We began with a 90-residue minibinder, modelled against a bacterial protein of the DUF2505 family, with one of its strands laid along a target strand and a helix resting beside them.

The target's sequence: MSSRNKVRCYDYVNHPYAKVKDALSRESNQIFQQSTKSAAARVQDVVAELRVNLAGIDLSKDVRISIKGIKEIPKKVGSPPKSNIELQWEATENPGLFPVMHGELSIYPLTATETQLDFAGEYQVPLGALGSVLDAAIGHRIAEASVLRFINDVATHLRSTLPGL

The starting binder's sequence: SLEEKKAELKEEMRRAVLPLLVEFYREGKLDTPENAALIIRELRRLHRKKFGEEPQSVNPLYSEGTTYYILQAGDVEVEISKEEVERLAQ

Folding the sequences together gives this model.
């Protein structure tokens, strides 16, 4: 039975929307793959910090992300432009305790020179062998940390890739 | 010292944002873009006051499955318990 596990995370970059949109249109696959790798590394740190016993449980390190769709809503009178990027973290051949994540990254103007990143995701915490357990709290901490790092890295990449702004 | 300023900022972030989260909880509007913008603006103000510069990033995170709200401004991170917000909202 899937539980309704929603996460939403924001950041911003000090670049106009048109510039951010252009950067993502050219490099989104590379940016998202690199940011997913960083998020997967962060999950390993969280597992260690929480001293989760993984004996006999394979935590997959090869989480990939796929872009399932991109929808651009152009500027209209009284309505700012927006881009919605549908994302899914793909399970590897040996999915471990990694949550299945489906999400949407929205970008839109915050100001004339700032762009908001707005990630809204849904995930499922897998049930463990003891019927509970990877502790649900631990599963949520893993998902939260991965999303936070992913969004942070996307923003960092955009900041470093958009010179002269 | 830098570590003292970071610790002070953590406490200031918690003190400033907790009342906002209580208000948003009462209104059922915890995860709206408008409320996120208010939190971001406050966190940017506090970071600027403490360090004299805008933070490079500010990351409010909302999660329905967590017992925490996570607030990050620059190199400083604060967690606020959902239980605490719920208790104060009553």
């Amino acid at each position: 039975m899937s539980s309704r596990n929603k996460v939403r995370c924001y950041d911003y970059v000090n670049h106009p929307y048109a510039k951010v949109k252009d950067a993502l249109s050219r490099e989104s696959n590379q940016i998202f793959q690199q940011s997913t790798k960083s998020a997967a590394a962060r999950v390993q740190d969280v597992v260690a910090e929480l001293r989760v016993n993984l004996a006999g449980i394979d935590l997959s390190k090869d989480v990939r992300i796929s872009i399932k769709g991109i929808k651009e809503i152009p500027k209209k009178v009284g309505s700012p432009p927006k881009s919605n990027i549908e994302l899914q973290w793909e399970a590897t051949e040996n999915p471990g305790l990694f949550p299945v994540m489906h999400g949407e990254l929205s970008i839109y103007p915050l100001t004339a020179t700032e762009t908001q990143l707005d990630f809204a995701g849904e995930y499922q915490v897998p049930l463990g062998a003891l019927g509970s357990v990877l502790d649900a709290a631990i599963g949520h901490r893993i998902a939260e940390a991965s999303v936070l790092r992913f969004i942070n890295d996307v923003a960092t990449h955009l900041r470093s890739t958009l010179p002269g702004l | 010292s830098l570590e003292e300023k970071k610790a002070e900022l953590k406490e200031e972030m918690r003190r400033a944002v907790l009342p906002l989260l209580v208000e948003f909880y009462r209104e059922g509007k915890l995860d709206t873009p408008e409320n996120a913008a208010l939190i971001i603006r406050e966190l940017r103000r506090l970071h600027r006051k403490k360090f004299g510069e805008e933070p490079q990033s500010v990351n409010p995170l909302y999660s329905e499955g967590t017992t925490y709200y996570i607030l990050q401004a620059g190199d400083v991170e604060v967690e606020i318990s959902k239980e605490e917000v719920e208790r104060l909202a009553q």

Binder residues P60, Y62 and E64 paired backbone to backbone with target Y10, R8 and K6. From the same binder strand, L61 reached between the target's sheet and helix, while the binder's second helix set A36 against target Y10, and I40 and R44 against target Y12. All the structures and binding effects here were computed from a model's judgement of the interface, and none was measured.

The first design carried the swap L61M, replacing a leucine that lay among target V7, C9, E144, V147 and L148. Predicted affinity increased, and this design became the parent, the best so far and the base for further swaps. Methionine kept those neighbours except V147, so added contacts did not explain the gain. Perhaps its flexible, unbranched chain fitted more comfortably between strand and helix.

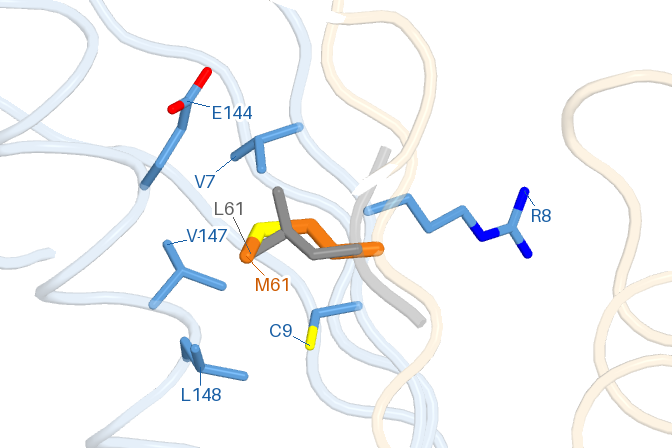
L61M, with the old side chain in gray, the new one in orange, and target V7, C9, E144, V147 and L148 in blue. Only one of the repeated predictions is pictured each time, with dashes for its possible hydrogen bonds; the text goes by what most predictions agree on, which may be fewer bonds.

Next door, Y62E changed a strand residue whose backbone paired with target R8. Predicted affinity decreased, and the parent stayed. The pairing survived, and binder S63 gained a hydrogen bond to target Y123, but the glutamate formed no salt bridge with the arginine. Tyrosine generally suits strands better than glutamate does, which may have mattered.

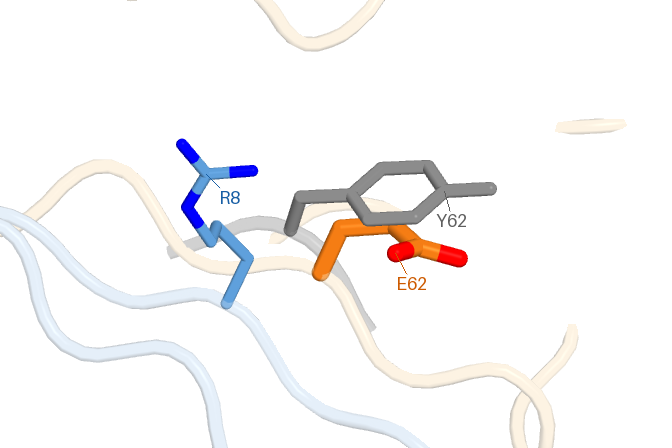
Y62E beside target R8.

In a binder loop, D31N removed the charge from an aspartate that touched target R8 and hydrogen bonded to target Y10. The result was a decrease in predicted affinity. Asparagine still met R8 but lost the bond to Y10, suggesting that a carboxylate better suited this spot between an arginine and a tyrosine.

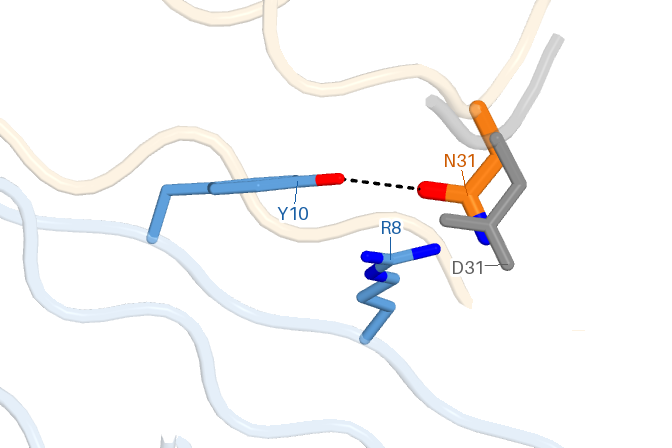
D31N with target R8 and Y10.

S57R replaced a loop serine, just ahead of the binder's pairing strand, that hydrogen bonded to target N152. Predicted affinity fell below the parent's. Arginine rested against N152 without that bond, and binder D31 lost its bond to target Y10. A short polar side chain probably matched the distance better.

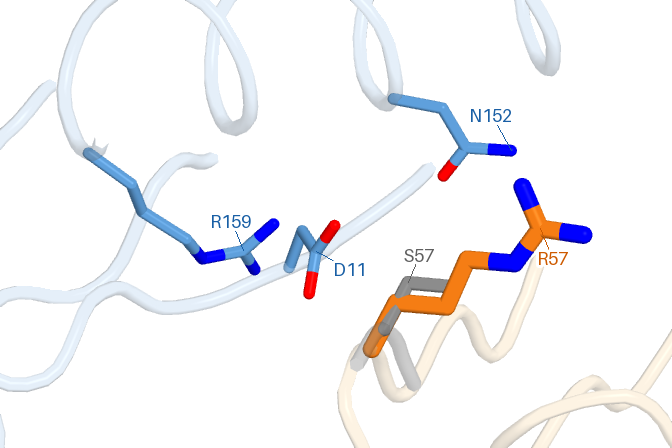
S57R near target D11, N152 and R159.

Over on the binder's second helix, A36L enlarged an alanine that sat against target Y10. Predicted affinity decreased sharply, and the model could no longer place the binder reliably. That left no new contacts to read, though a likely explanation was too little room for leucine between the helix and the ring.

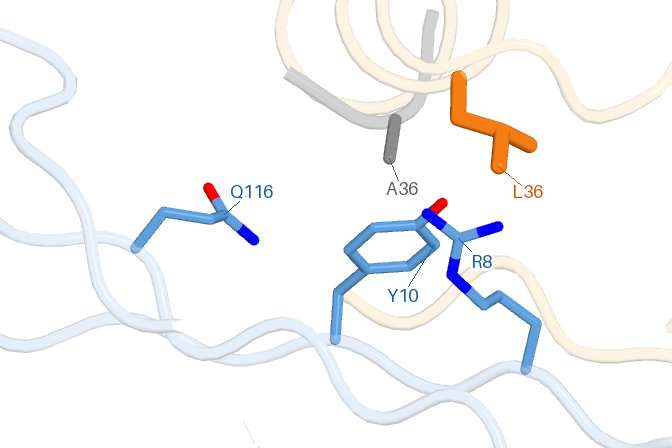
A36L with target R8, Y10 and Q116.

E64A trimmed a loop glutamate that lay against target K6 and bonded to its backbone through both main chain and side chain. This brought a large decrease in predicted affinity. Alanine kept the backbone pairing and touched target R4, with which binder G65 now paired. Those additions apparently could not replace the glutamate side chain's hold on K6.

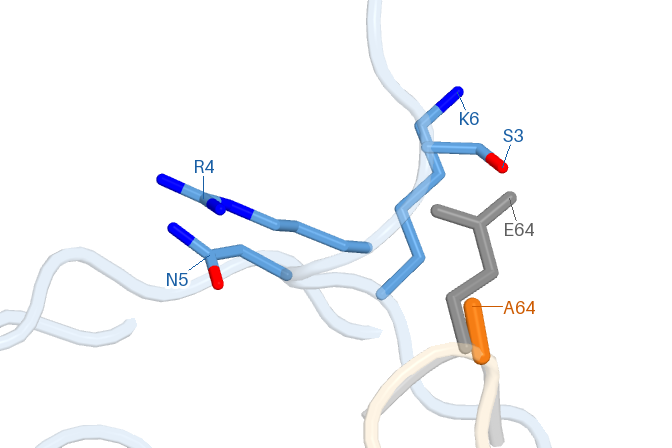
E64A alongside target R4, N5 and K6.

E79V lay on the binder's third strand, where the glutamate had formed a salt bridge with target R141 at the start but had no lasting partner in the parent. Predicted affinity was essentially unchanged, and the swap was not kept. Valine found no lasting partner either. Elsewhere, binder I70 and Q72 reached target L148 and N152 while binder D31 let go of target R8 and Y10, so gains and losses may have cancelled.

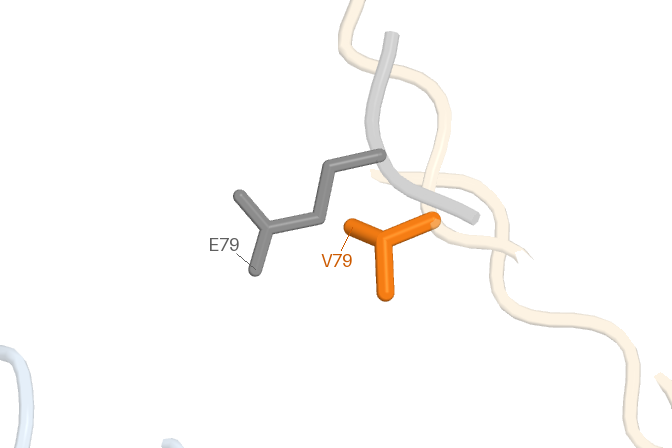
E79V, with the old binder laid onto the new pose and no target residue near enough to draw.

Back on the pairing strand, S63W replaced a serine that touched and hydrogen bonded to target E144. Predicted affinity dropped steeply. Tryptophan spread across target V7, Y123, A143 and E144, but the hydrogen bond disappeared, as did binder M61's contact with target E144 and binder E64's side-chain bond to target K6. The large ring seemed to gain its contacts at its neighbours' expense.

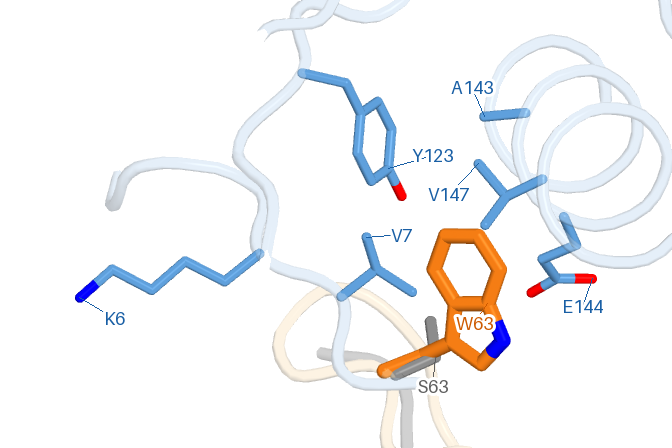
S63W among target V7, Y123, A143 and E144.

T32V exchanged a hydroxyl for a methyl on a loop threonine that only grazed target Y10. Relative to the parent, predicted affinity decreased. Valine brushed Y10 just as lightly, and binder Q72 gained a hydrogen bond to target N152, so the contacts left this result unexplained.

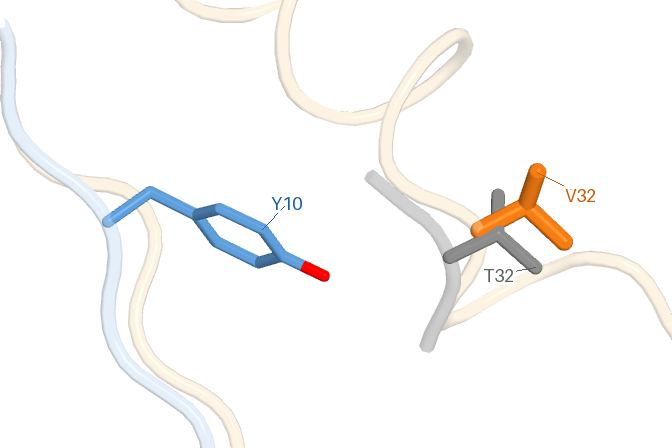
T32V next to target Y10.

E54R reversed the charge of a loop glutamate in faint contact with target Y12. A large decrease in predicted affinity followed, even though the arginine formed a salt bridge with target E114. The contacts offered no clear cause. One possibility was unfavourable charge near binder R44, which had paired with that same target glutamate in the starting design.

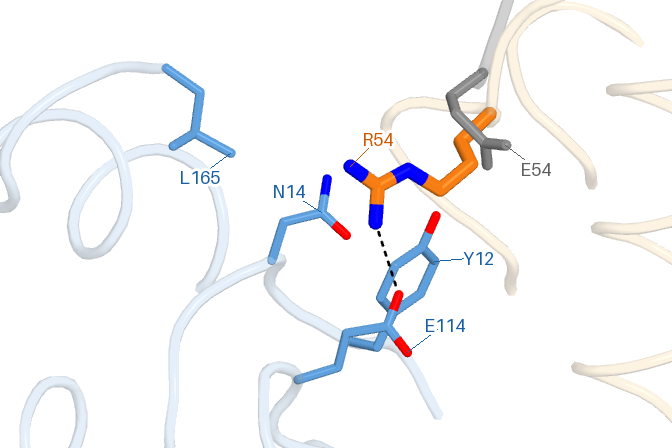
E54R with target Y12, N14 and E114.

G65V added a side chain to a loop glycine that skimmed target Y123, H140 and E144. Predicted affinity ended far below the parent's. Valine leaned on target R4 and H140, while binder E64 lost its side-chain bond to the backbone of target K6. Glycine can adopt backbone angles that valine resists, so the loop may have been pushed out of shape.

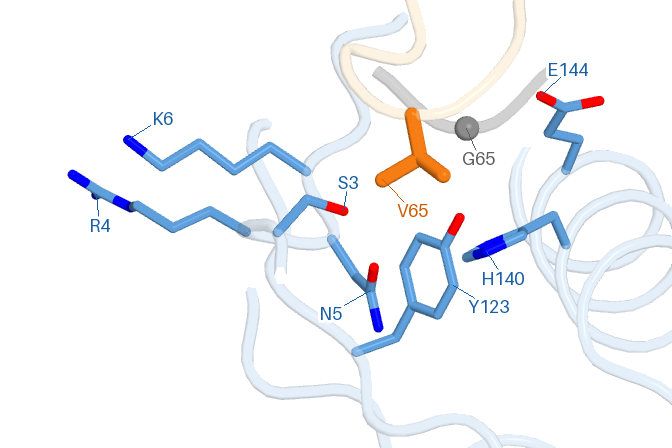
G65V amid target R4, K6, Y123, H140 and E144.

At the start of the pairing strand, V58A shortened a valine that touched target Y12 and bonded through its backbone to target D11. Predicted affinity increased, making L61M/V58A the parent. Alanine kept both interactions. Around it, binder I40 now touched target D11, and binder E54 and S57 gained hydrogen bonds to target Y12 and D11, respectively. Binder N59 gave up its bonds to target Y10 and D11 and its contact with target L148. The smaller side chain plausibly let this region settle differently against the sheet.

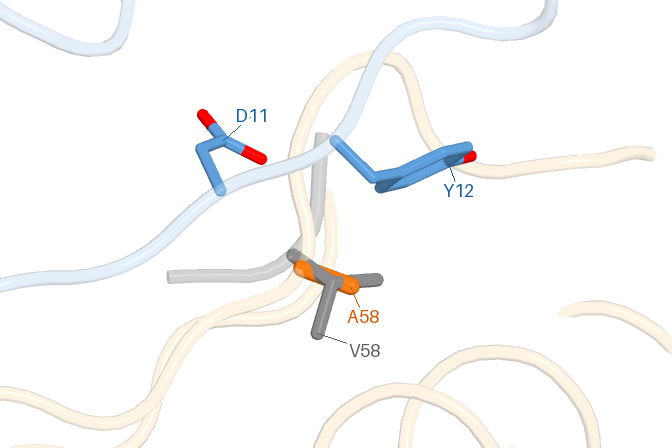
V58A beside target D11 and Y12.

On that parent, N59Y put a ring in place of a strand asparagine that rested on target Y10. Predicted affinity decreased greatly. Tyrosine reached target Y10, D11, L148 and N152, hydrogen bonding to the last. But binder S57 lost its own bond to N152, and the newly gained contacts of binder I40 and E54 vanished, as though the ring had wedged the region apart.

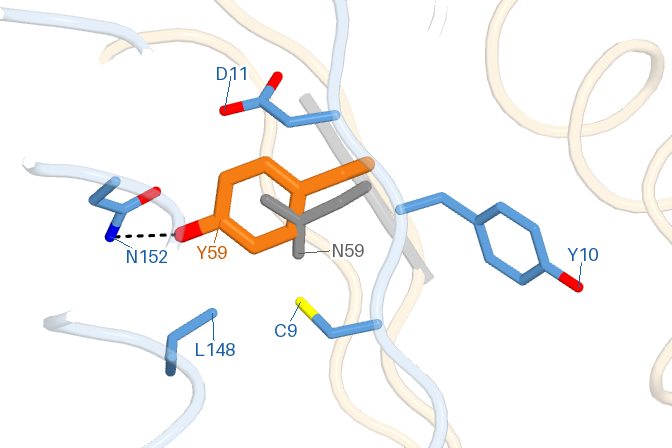
N59Y among target Y10, D11, L148 and N152.

A36Y returned to the helix alanine facing target Y10, this time with an aromatic side chain. Predicted affinity plunged, and no trustworthy arrangement of the complex emerged. With leucine and tyrosine faring alike, size looked like the common problem.

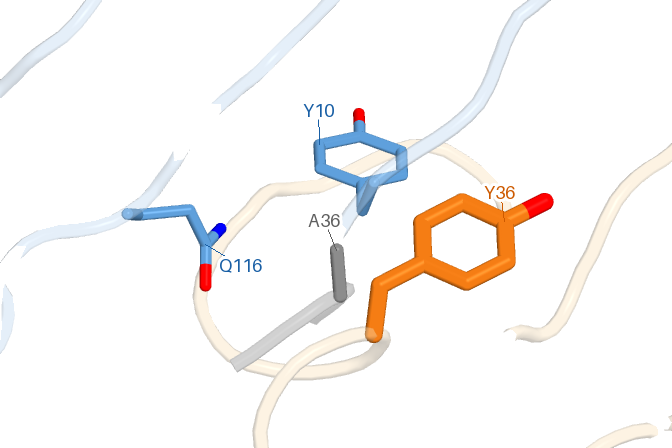
A36Y with target Y10 and Q116.

Y62Q put a neutral amide in place of the strand tyrosine, which in this parent both paired with target R8 and lay against target Y10. The decrease in predicted affinity was large. Glutamine preserved the backbone pairing but lost the contact with Y10. Since glutamate had also scored worse here, the missing ring seemed a better explanation than charge.

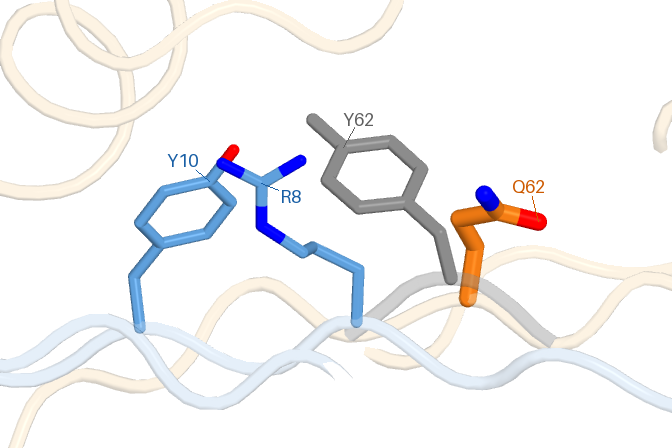
Y62Q beside target R8 and Y10.

P33A changed a proline at the head of the binder's second helix, which touched target Y108 and bonded through its backbone to target Q116. Predicted affinity held about level, and the parent was retained. Alanine made the same contacts, suggesting that they did not depend on the proline ring.

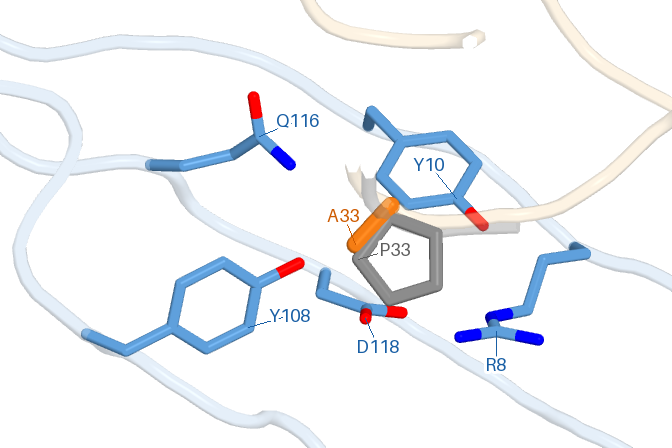
P33A near target Y108, Q116 and D118.

The best design was therefore L61M/V58A, with a confidently modelled interface and a large increase in predicted affinity over the start.

Its sequence: SLEEKKAELKEEMRRAVLPLLVEFYREGKLDTPENAALIIRELRRLHRKKFGEEPQSANPMYSEGTTYYILQAGDVEVEISKEEVERLAQ

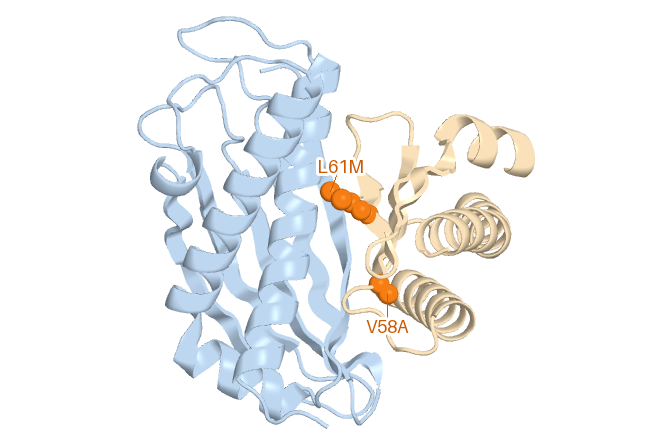
The whole final complex, with the target in pale blue, the binder in pale orange, and the side chains changed by L61M/V58A as orange spheres.

So what did this target want from a binder? The predictions favored a strand paired with target K6, R8 and Y10, and a helix held close over target Y10 and Y12. Along the binder strand, they preferred a small alanine at 58, a flexible methionine at 61 between the target's sheet and helix, and an aromatic ring at 62. In the binder helix, they preferred that position 36 stay small.

Around that core, they favored polar side chains that could hydrogen bond: binder D31 to target Y10, binder E54 to target Y12, binder S57 to target D11 and N152, and binder E64 beside target K6. Binder positions 33 and 79 tolerated the swaps tried. The things to avoid were bulk at binder positions 36, 59 and 63, valine at 32 or in place of the glycine at 65, and arginine at 54 or 57. In these predictions, a larger side chain that touched more of the target often cost more than it gained.